Questions and answers on a nanobody against a family 16 glycosyl hydrolase

One lysine stands out on the surface this nanobody is modelled to cover, because all three of the binder's variable loops meet it. It belongs to a glycosyl hydrolase family 16 protein from Pseudomonadota, of which the sequence below may be one domain. Enzymes of this family typically cut polysaccharides.

Target sequence: MILQSNSKLIFEDNFDGPALDINKWLPNYLPHWSSLELSAASYEITDKKLRLFISENQQYWSPEFDGENKVSGIQTGHFAGPLNSPHGQHRFRAGLTVKSEVPEMQLFLPQYCRLDIRVRAKLKPWNLAALWLIGFEDQPDHSGEITVFEIFGKSATEKEAQVGRGIKRINDPLLKDEFDDSVLPIDVSDWHVYSIDWSPNKIDFFTDGELVTTTTQSPNYPMQLMLNFYEFPHSGPKTPEQDAWMEVDFIRCFAQSE

Starting nanobody: QVQLQESGGGLVQAGSSLRLACAATGSISSFQFVGWYRQAPGKQRGMVAIIGNNGITLYADSVKGRFTISRDNAKNTVYLQMNSLKPEDTATYYCHAEDKAKSGVYRIGESYWGQGTQVTVSS

Predicted starting complex, target first:
Amino acid sequence: MILQSNSKLIFEDNFDGPALDINKWLPNYLPHWSSLELSAASYEITDKKLRLFISENQQYWSPEFDGENKVSGIQTGHFAGPLNSPHGQHRFRAGLTVKSEVPEMQLFLPQYCRLDIRVRAKLKPWNLAALWLIGFEDQPDHSGEITVFEIFGKSATEKEAQVGRGIKRINDPLLKDEFDDSVLPIDVSDWHVYSIDWSPNKIDFFTDGELVTTTTQSPNYPMQLMLNFYEFPHSGPKTPEQDAWMEVDFIRCFAQSE
Amino acid sequence: QVQLQESGGGLVQAGSSLRLACAATGSISSFQFVGWYRQAPGKQRGMVAIIGNNGITLYADSVKGRFTISRDNAKNTVYLQMNSLKPEDTATYYCHAEDKAKSGVYRIGESYWGQGTQVTVSS
Repeated sequence: MILQSNSKLIFEDNFDGPALDINKWLPNYLPHWSSLELSAASYEITDKKLRLFISENQQYWSPEFDGENKVSGIQTGHFAGPLNSPHGQHRFRAGLTVKSEVPEMQLFLPQYCRLDIRVRAKLKPWNLAALWLIGFEDQPDHSGEITVFEIFGKSATEKEAQVGRGIKRINDPLLKDEFDDSVLPIDVSDWHVYSIDWSPNKIDFFTDGELVTTTTQSPNYPMQLMLNFYEFPHSGPKTPEQDAWMEVDFIRCFAQSE
Repeated sequence: QVQLQESGGGLVQAGSSLRLACAATGSISSFQFVGWYRQAPGKQRGMVAIIGNNGITLYADSVKGRFTISRDNAKNTVYLQMNSLKPEDTATYYCHAEDKAKSGVYRIGESYWGQGTQVTVSS
């Protein structure tokens, strides 16, 4: 989605290189609540596309705190407090303590932007594909989430899909959960562009250039990108890697021009 | 505590129809997903049909076009209409429900299972 011809591009990855750009992405999912080894993403770049998937031998990312969930995620920042402290990004449950000292990283931390991401996904019922912005937590209360898309395989068919988007409070006392679970007439295995226009007064959410919903709750602090692919516990044989994945063609962020 | 009670199973001939029902304590509209799974002897339990709180239905390929999942929120009941039954549909059928995950805490909610009802399809 191109909103303005004079908007300044402030972040872009077209996945052109043979490797993930580590100046843009940390390929680990919340490693402070686990370890670099367990939280490492399974991904590949082929034909100028990023593919996130769950490898055959991939372990649970945080068995102590998140049970039998597997996640391949990449993120544009990292902050956590000291080892054994309760301080760190995305405190998703009570009783979390920092398990790994991972250096602070500020790879891309926008505050207000227009974001476009072009994605397709092949989902089993036990998968989730998502792009969030989460607070960098330069203060603990700056912990809200803006969900650009959240797609459960159980809610996606070849004719329609529920695409979640909106605001999650997390630990920000000034926010309230405000989440749109609209069913869209799309097949998420086809390429689609998901977008937000995040301004001081509101956030507009788009799919393929069409406005889906708007919120007046607009976090006013730096946030980082988190692009995640999940496999939840399920019965039956292991999912072959070629049968479940999320692919990204590009992601772009623009600021307003002066 | 959530409880799920299946009914409607039985022995039928191939080509017949059956309708399974799953009654829940509490409101079924509060679950993110409700559905049916089945397990034949010596096989793993597999998904048959799922219906989300948004009305989206998902079916296993082996039952698509023959089975229909539906819900009646007023009766707190989920139904599985099984038409054109085949001997390979013989299994124990389990009702399953999944809570909506709490925002910002977990990505999926808790699962609940019924005790199962037997469906036997003779040739």

Residues are numbered sequentially along each chain as shown, not by an antibody scheme. All structures and all verdicts on binding here are computed by a model that predicts the complex; none is measured.

The lysine is target Lys154. In the starting pose, binder Phe33 (CDR1) and Ile50 (CDR2) pack against it, and Glu98 (CDR3) forms a salt bridge with it. Elsewhere in CDR2, Ile56 packs among target Ser155, Glu160, Ala161, Gln162 and Val183, while Leu58 rests on Pro125. In CDR3, Arg107 forms salt bridges with target Glu145 and Glu150 and packs on Leu128, Trp132, Tyr230 and Phe232, though it also lies close to Lys168, which carries the same charge. This design is the first current lead.

Would E98Y/Y106L/R107L, three substitutions in CDR3, help or hurt the interaction with the target?

Prediction: Hurt, by a wide margin. The model finds no trustworthy pose for this variant. Two charged side chains are gone, so the salt bridges from Glu98 to target Lys154 and from Arg107 to Glu145 and Glu150 cannot form, which is a likely reason. Tyr106, which packed on Arg93, changes too, and the shares cannot be separated. The current lead stays.

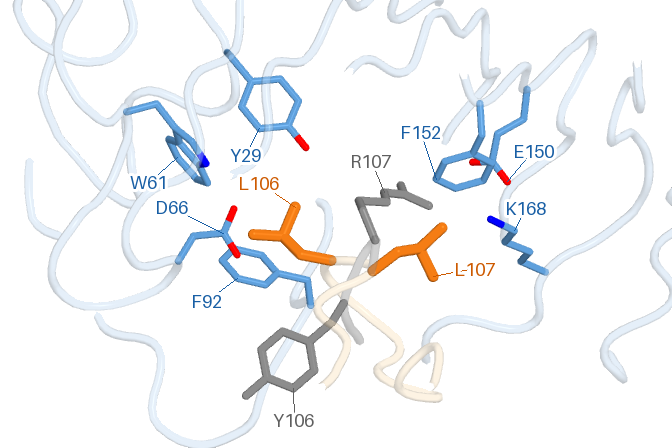
With old side chains gray, new ones orange and target residues blue, Y106L and R107L are laid onto the earlier design's pose near target Phe92, Glu150 and Lys168. Only one of the repeated predictions is pictured each time, with dashes for its possible hydrogen bonds; the text follows the consensus of the predictions, so the two can differ.

Is K100Y, in CDR3, deleterious to binding of the target?

Prediction: No, it is neutral. Lys100 has no steady partner on the target, whereas Tyr100 packs on Phe152 and Phe232. The contacts do not explain why this brings no predicted gain. The substitution is not carried forward.

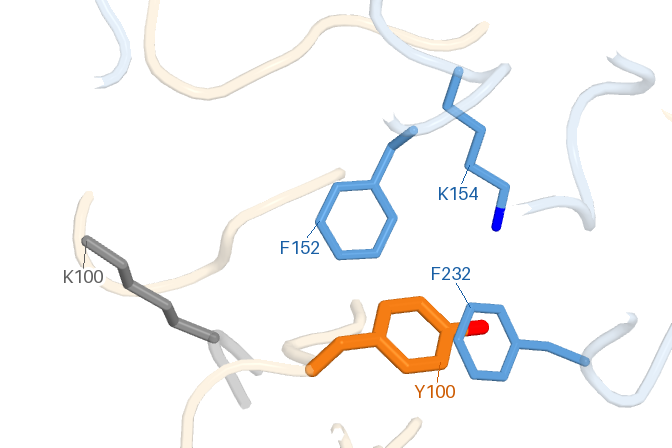
K100Y near target Phe152, Lys154 and Phe232, with the old binder laid onto the new pose.

Would you expect L58F, in CDR2, to loosen this binder's hold on the target?

Prediction: Yes, it loosens greatly. Leu58 packs on target Pro125; with phenylalanine there, the model no longer settles on a pose. The larger aromatic ring may simply be too big for this spot. Leucine stays in the current lead.

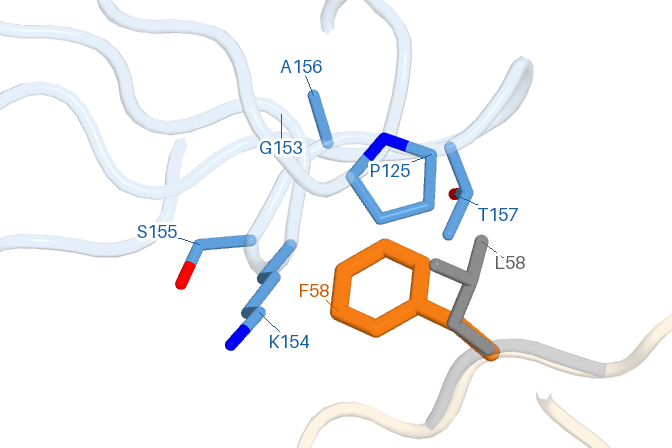
L58F laid onto the earlier design's pose, near target Pro125, Lys154 and Ser155.

Might the F33Y variant, altered in CDR1, be expected to bind the target more poorly?

Prediction: Yes, much poorer binding is expected. Phe33 packs on target Phe152 and Lys154, and the tyrosine version has no reliable placement. Tyrosine is phenylalanine plus a hydroxyl, so even that small addition in size may be unwelcome. The current lead is unchanged.

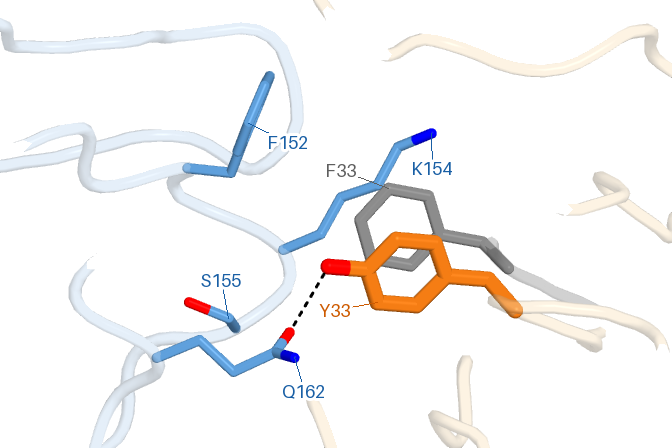
F33Y near target Phe152, Lys154, Ser155 and Gln162.

Would I50L/I56L/S103T, two substitutions in CDR2 and one in CDR3, help or hurt the interaction with the target?

Prediction: Hurt, severely. These are mild swaps on paper, yet the predicted pose is lost. Ile50 packs on target Lys154, Ile56 on the patch around Gln162, and Ser103 hydrogen-bonds to Asp177. Any of these contacts could be the one that matters; the variant cannot say which. The current lead stays.

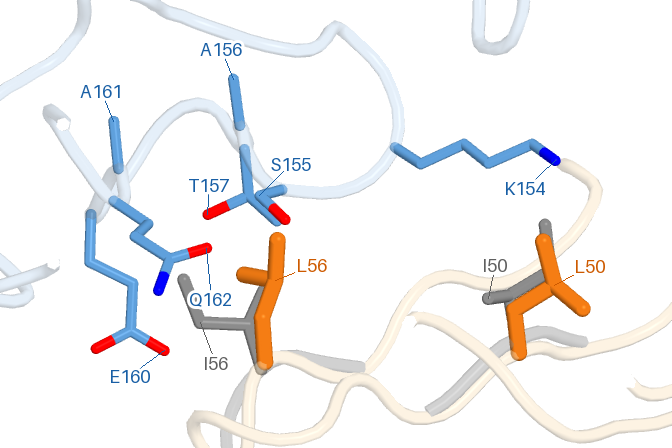
I50L and I56L laid onto the earlier design's pose, near target Lys154, Ser155, Ala161 and Gln162.

Is I108Q, in CDR3, deleterious to binding of the target?

Prediction: No; it is advantageous. Ile108 packs on target Phe232, and Gln108 does the same. Since that contact survives, it does not account for the predicted gain. I108Q is carried forward, making a new current lead.

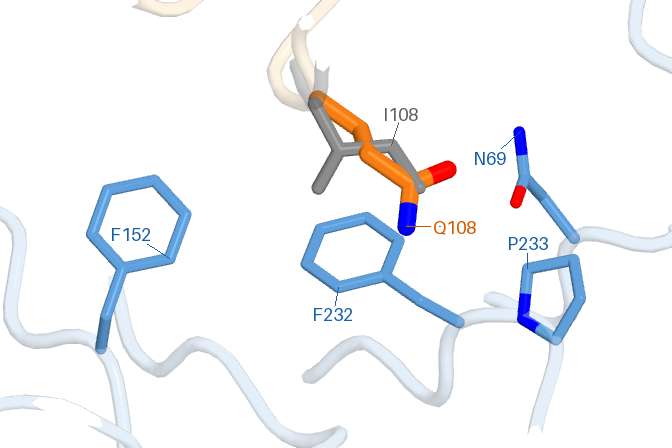
I108Q near target Asn69, Phe152, Phe232 and Pro233.

Would you expect Y106V, in CDR3, to loosen this binder's hold on the target?

Prediction: No, it tightens it. In the current lead Tyr106 packs on target Phe92, and the much smaller Val106 still does. Neighbouring Arg107 loses its packing on Phe232, so the contacts alone do not explain the improvement. Y106V joins I108Q in the current lead.

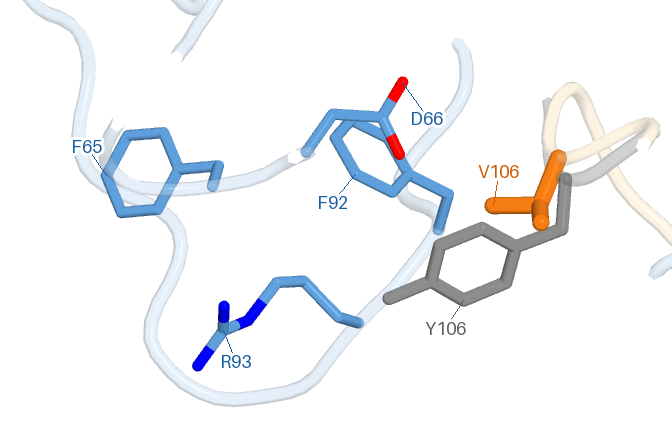
Y106V near target Phe65, Asp66, Phe92 and Arg93.

Might the S103E variant, altered in CDR3, be expected to bind the target more poorly?

Prediction: Yes, poorer binding is expected. Ser103 has no steady contact in the current lead, but Glu103 comes close to target Asp177, and two negative charges repel, which probably contributes. Val106 also trades Phe92 for Leu128, and Val105 loses Leu30. Serine is kept.

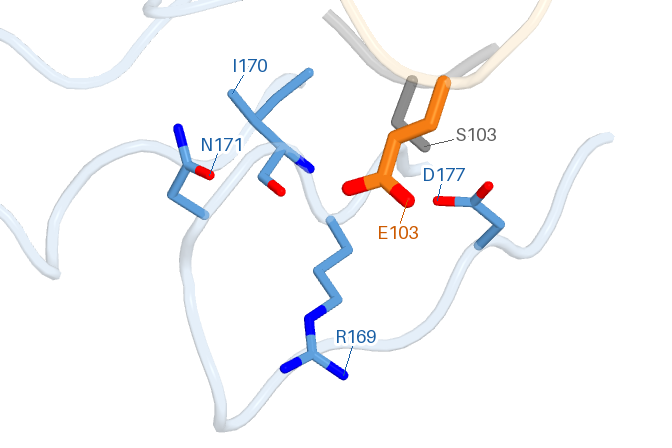
S103E near target Arg169, Ile170, Asn171 and Asp177.

Would F33E/L58F/R107Y, one substitution in each CDR, help or hurt the interaction with the target?

Prediction: Hurt, and heavily. No dependable pose emerges. Phe33 gives up its aromatic ring, and Arg107 the positive charge that pairs with target Glu145 and Glu150. L58F was already very damaging by itself in an earlier lead, so it may be enough to explain the loss; the other two cannot be judged here. The current lead stands.

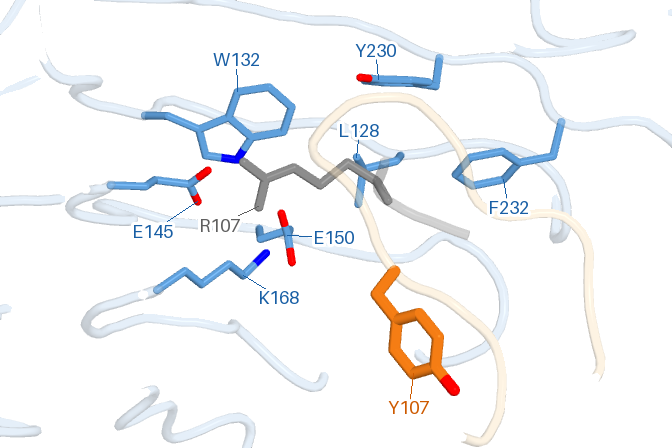
R107Y near target Trp132, Glu145, Glu150, Lys168 and Phe232.

Is F33W, in CDR1, deleterious to binding of the target?

Prediction: Yes, strongly deleterious. Trp33 still packs on target Phe152 and Lys154 and even gains a hydrogen bond to Ser155, while Asn54 loses its packing on Gln162. As with tyrosine, a side chain larger than phenylalanine fares badly, so size is a plausible cause. Phe33 remains.

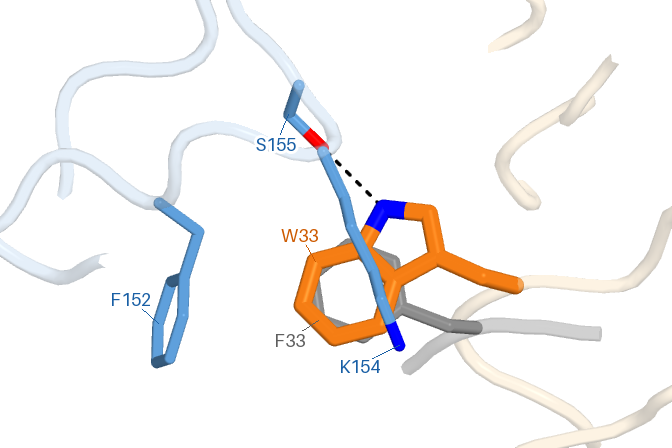
F33W near target Phe152, Lys154 and Ser155.

Would you expect N53A, in CDR2, to loosen this binder's hold on the target?

Prediction: No, the hold is essentially unchanged. Asn53 only grazes target Gln162 and Asp181, and Ala53 touches nothing steadily. Asn54 loses its packing on Gln162 as well, apparently at little cost. The substitution is not adopted.

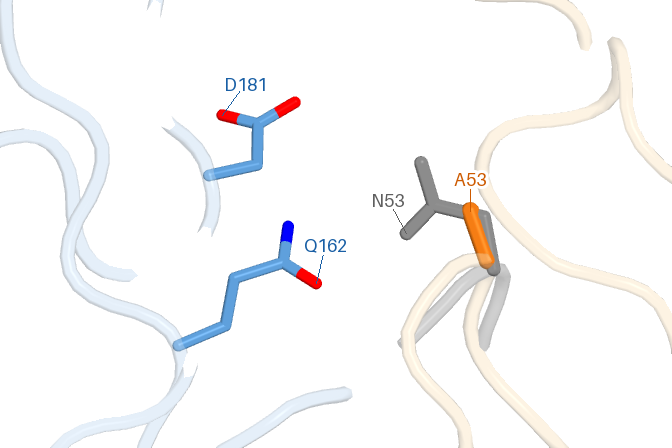
N53A near target Gln162 and Asp181.

Might the S103V variant, altered in CDR3, be expected to bind the target more poorly?

Prediction: Yes, poorer binding is expected. Val103 makes only a fleeting contact with target Ile170. Contacts gained elsewhere, such as Arg107 on Phe232 and Asn54 hydrogen-bonding to Ser155, do not rescue it. Valine has no charge, so repulsion from Asp177 cannot be the whole story at this position. The current lead keeps Ser103.

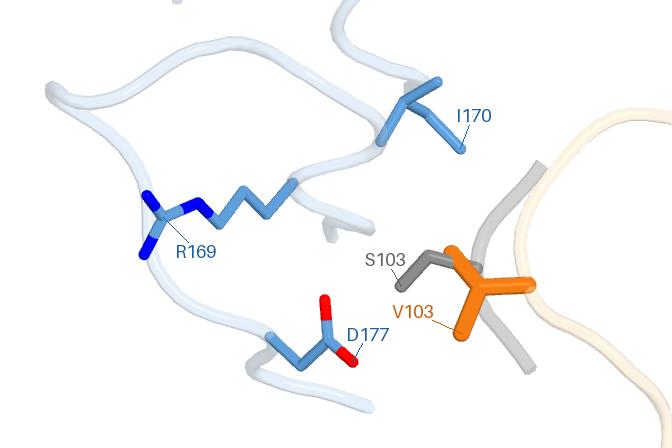
S103V near target Arg169, Ile170 and Asp177.

Would V105T/R107T/Q108M, three substitutions in CDR3, help or hurt the interaction with the target?

Prediction: Hurt, by a large margin. Thr105 loses the backbone hydrogen bond to target Tyr29 and the packing on Leu30, and Thr107 loses both salt bridges. Met108 gains Phe152 and Lys154 while keeping Phe232, but that does not compensate. Losing arginine's charge is one likely factor, though the three substitutions cannot be told apart. The current lead is retained.

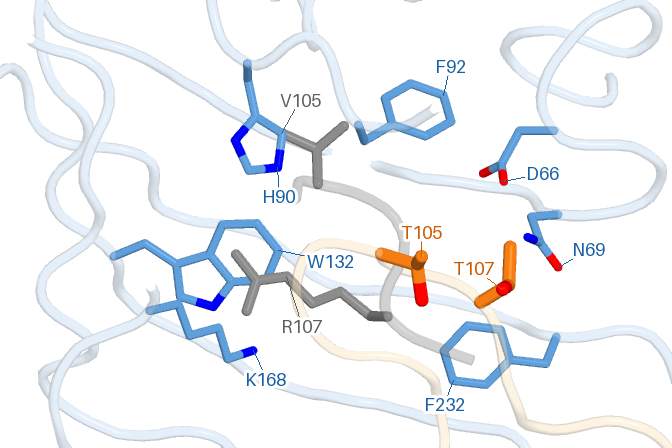
V105T and R107T near target Asp66, His90, Phe92, Lys168 and Phe232.

Is N54G/K100Y/R107P, one substitution in CDR2 and two in CDR3, deleterious to binding of the target?

Prediction: No; it is advantageous. Gly54, Gly55 and Ile56 now make backbone hydrogen bonds to target Gln162. Tyr100 packs on Phe179 and Asp181 and hydrogen-bonds to Asp181. Pro107 gives up the salt bridges to Glu145 and Glu150 but packs on Leu128, Tyr230 and Phe232. The new contacts may outweigh the lost charge pairs, but credit belongs to the set: K100Y alone was neutral in the starting design. All three are carried into the current lead.

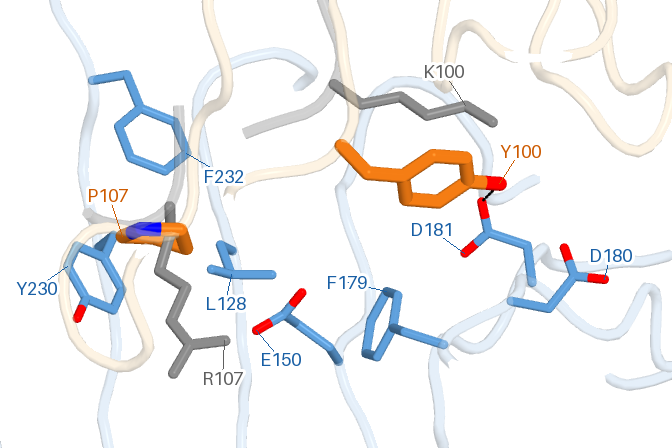
K100Y and R107P near target Leu128, Glu150, Phe179, Asp181 and Phe232.

Would you expect I56L/L58F/E98S, two substitutions in CDR2 and one in CDR3, to loosen this binder's hold on the target?

Prediction: Yes, it loosens drastically. The pose is lost again. L58F, so harmful alone earlier, could suffice. Ser98 also lacks the negative charge that pairs with target Lys154, and Ile56 sits in the Gln162 patch, but their shares are unresolved. The current lead does not change.

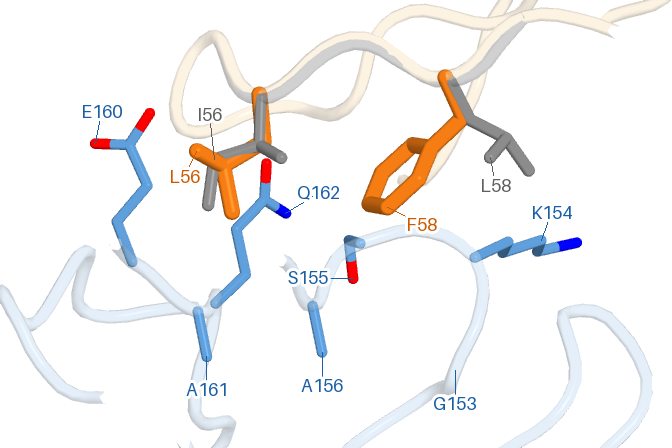
I56L and L58F laid onto the earlier design's pose, near target Lys154, Ser155, Ala161 and Gln162.

The best design overall is therefore the starting nanobody with N54G, K100Y, Y106V, R107P and I108Q, predicted to bind far better than the start.

Final nanobody: QVQLQESGGGLVQAGSSLRLACAATGSISSFQFVGWYRQAPGKQRGMVAIIGNGGITLYADSVKGRFTISRDNAKNTVYLQMNSLKPEDTATYYCHAEDYAKSGVVPQGESYWGQGTQVTVSS

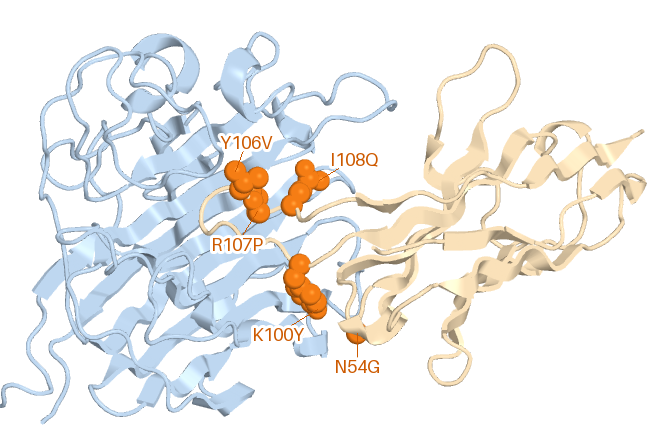
The whole final complex, with the target pale blue, the binder pale orange, and the side chains that differ from the start as orange spheres.

What does this target want from a binder? The predictions favor phenylalanine at position 33, against target Phe152 and Lys154, and leucine at 58, against Pro125 and Lys154. Larger aromatic side chains at either position are best avoided, since single substitutions there do great harm. They also favor a negative charge at 98 to pair with Lys154, and isoleucine at 50 and 56, but those positions were altered only in combinations, so this advice is less certain.

In CDR3, serine at 103 is preferred over both glutamate and valine. A small valine at 106, against Phe92, and a polar glutamine at 108, against Phe232, each improve the prediction alone. Valine at 105 looks worth keeping, though it was replaced only alongside other residues. At 107, proline succeeds as part of a set, while leucine, tyrosine and threonine appear only in sets that fail, so the salt bridges to Glu145 and Glu150 seem useful but replaceable. Glycine at 54 and tyrosine at 100 belong to that same successful set, bringing contacts to Gln162 and Asp181. Position 53 tolerates alanine and matters little.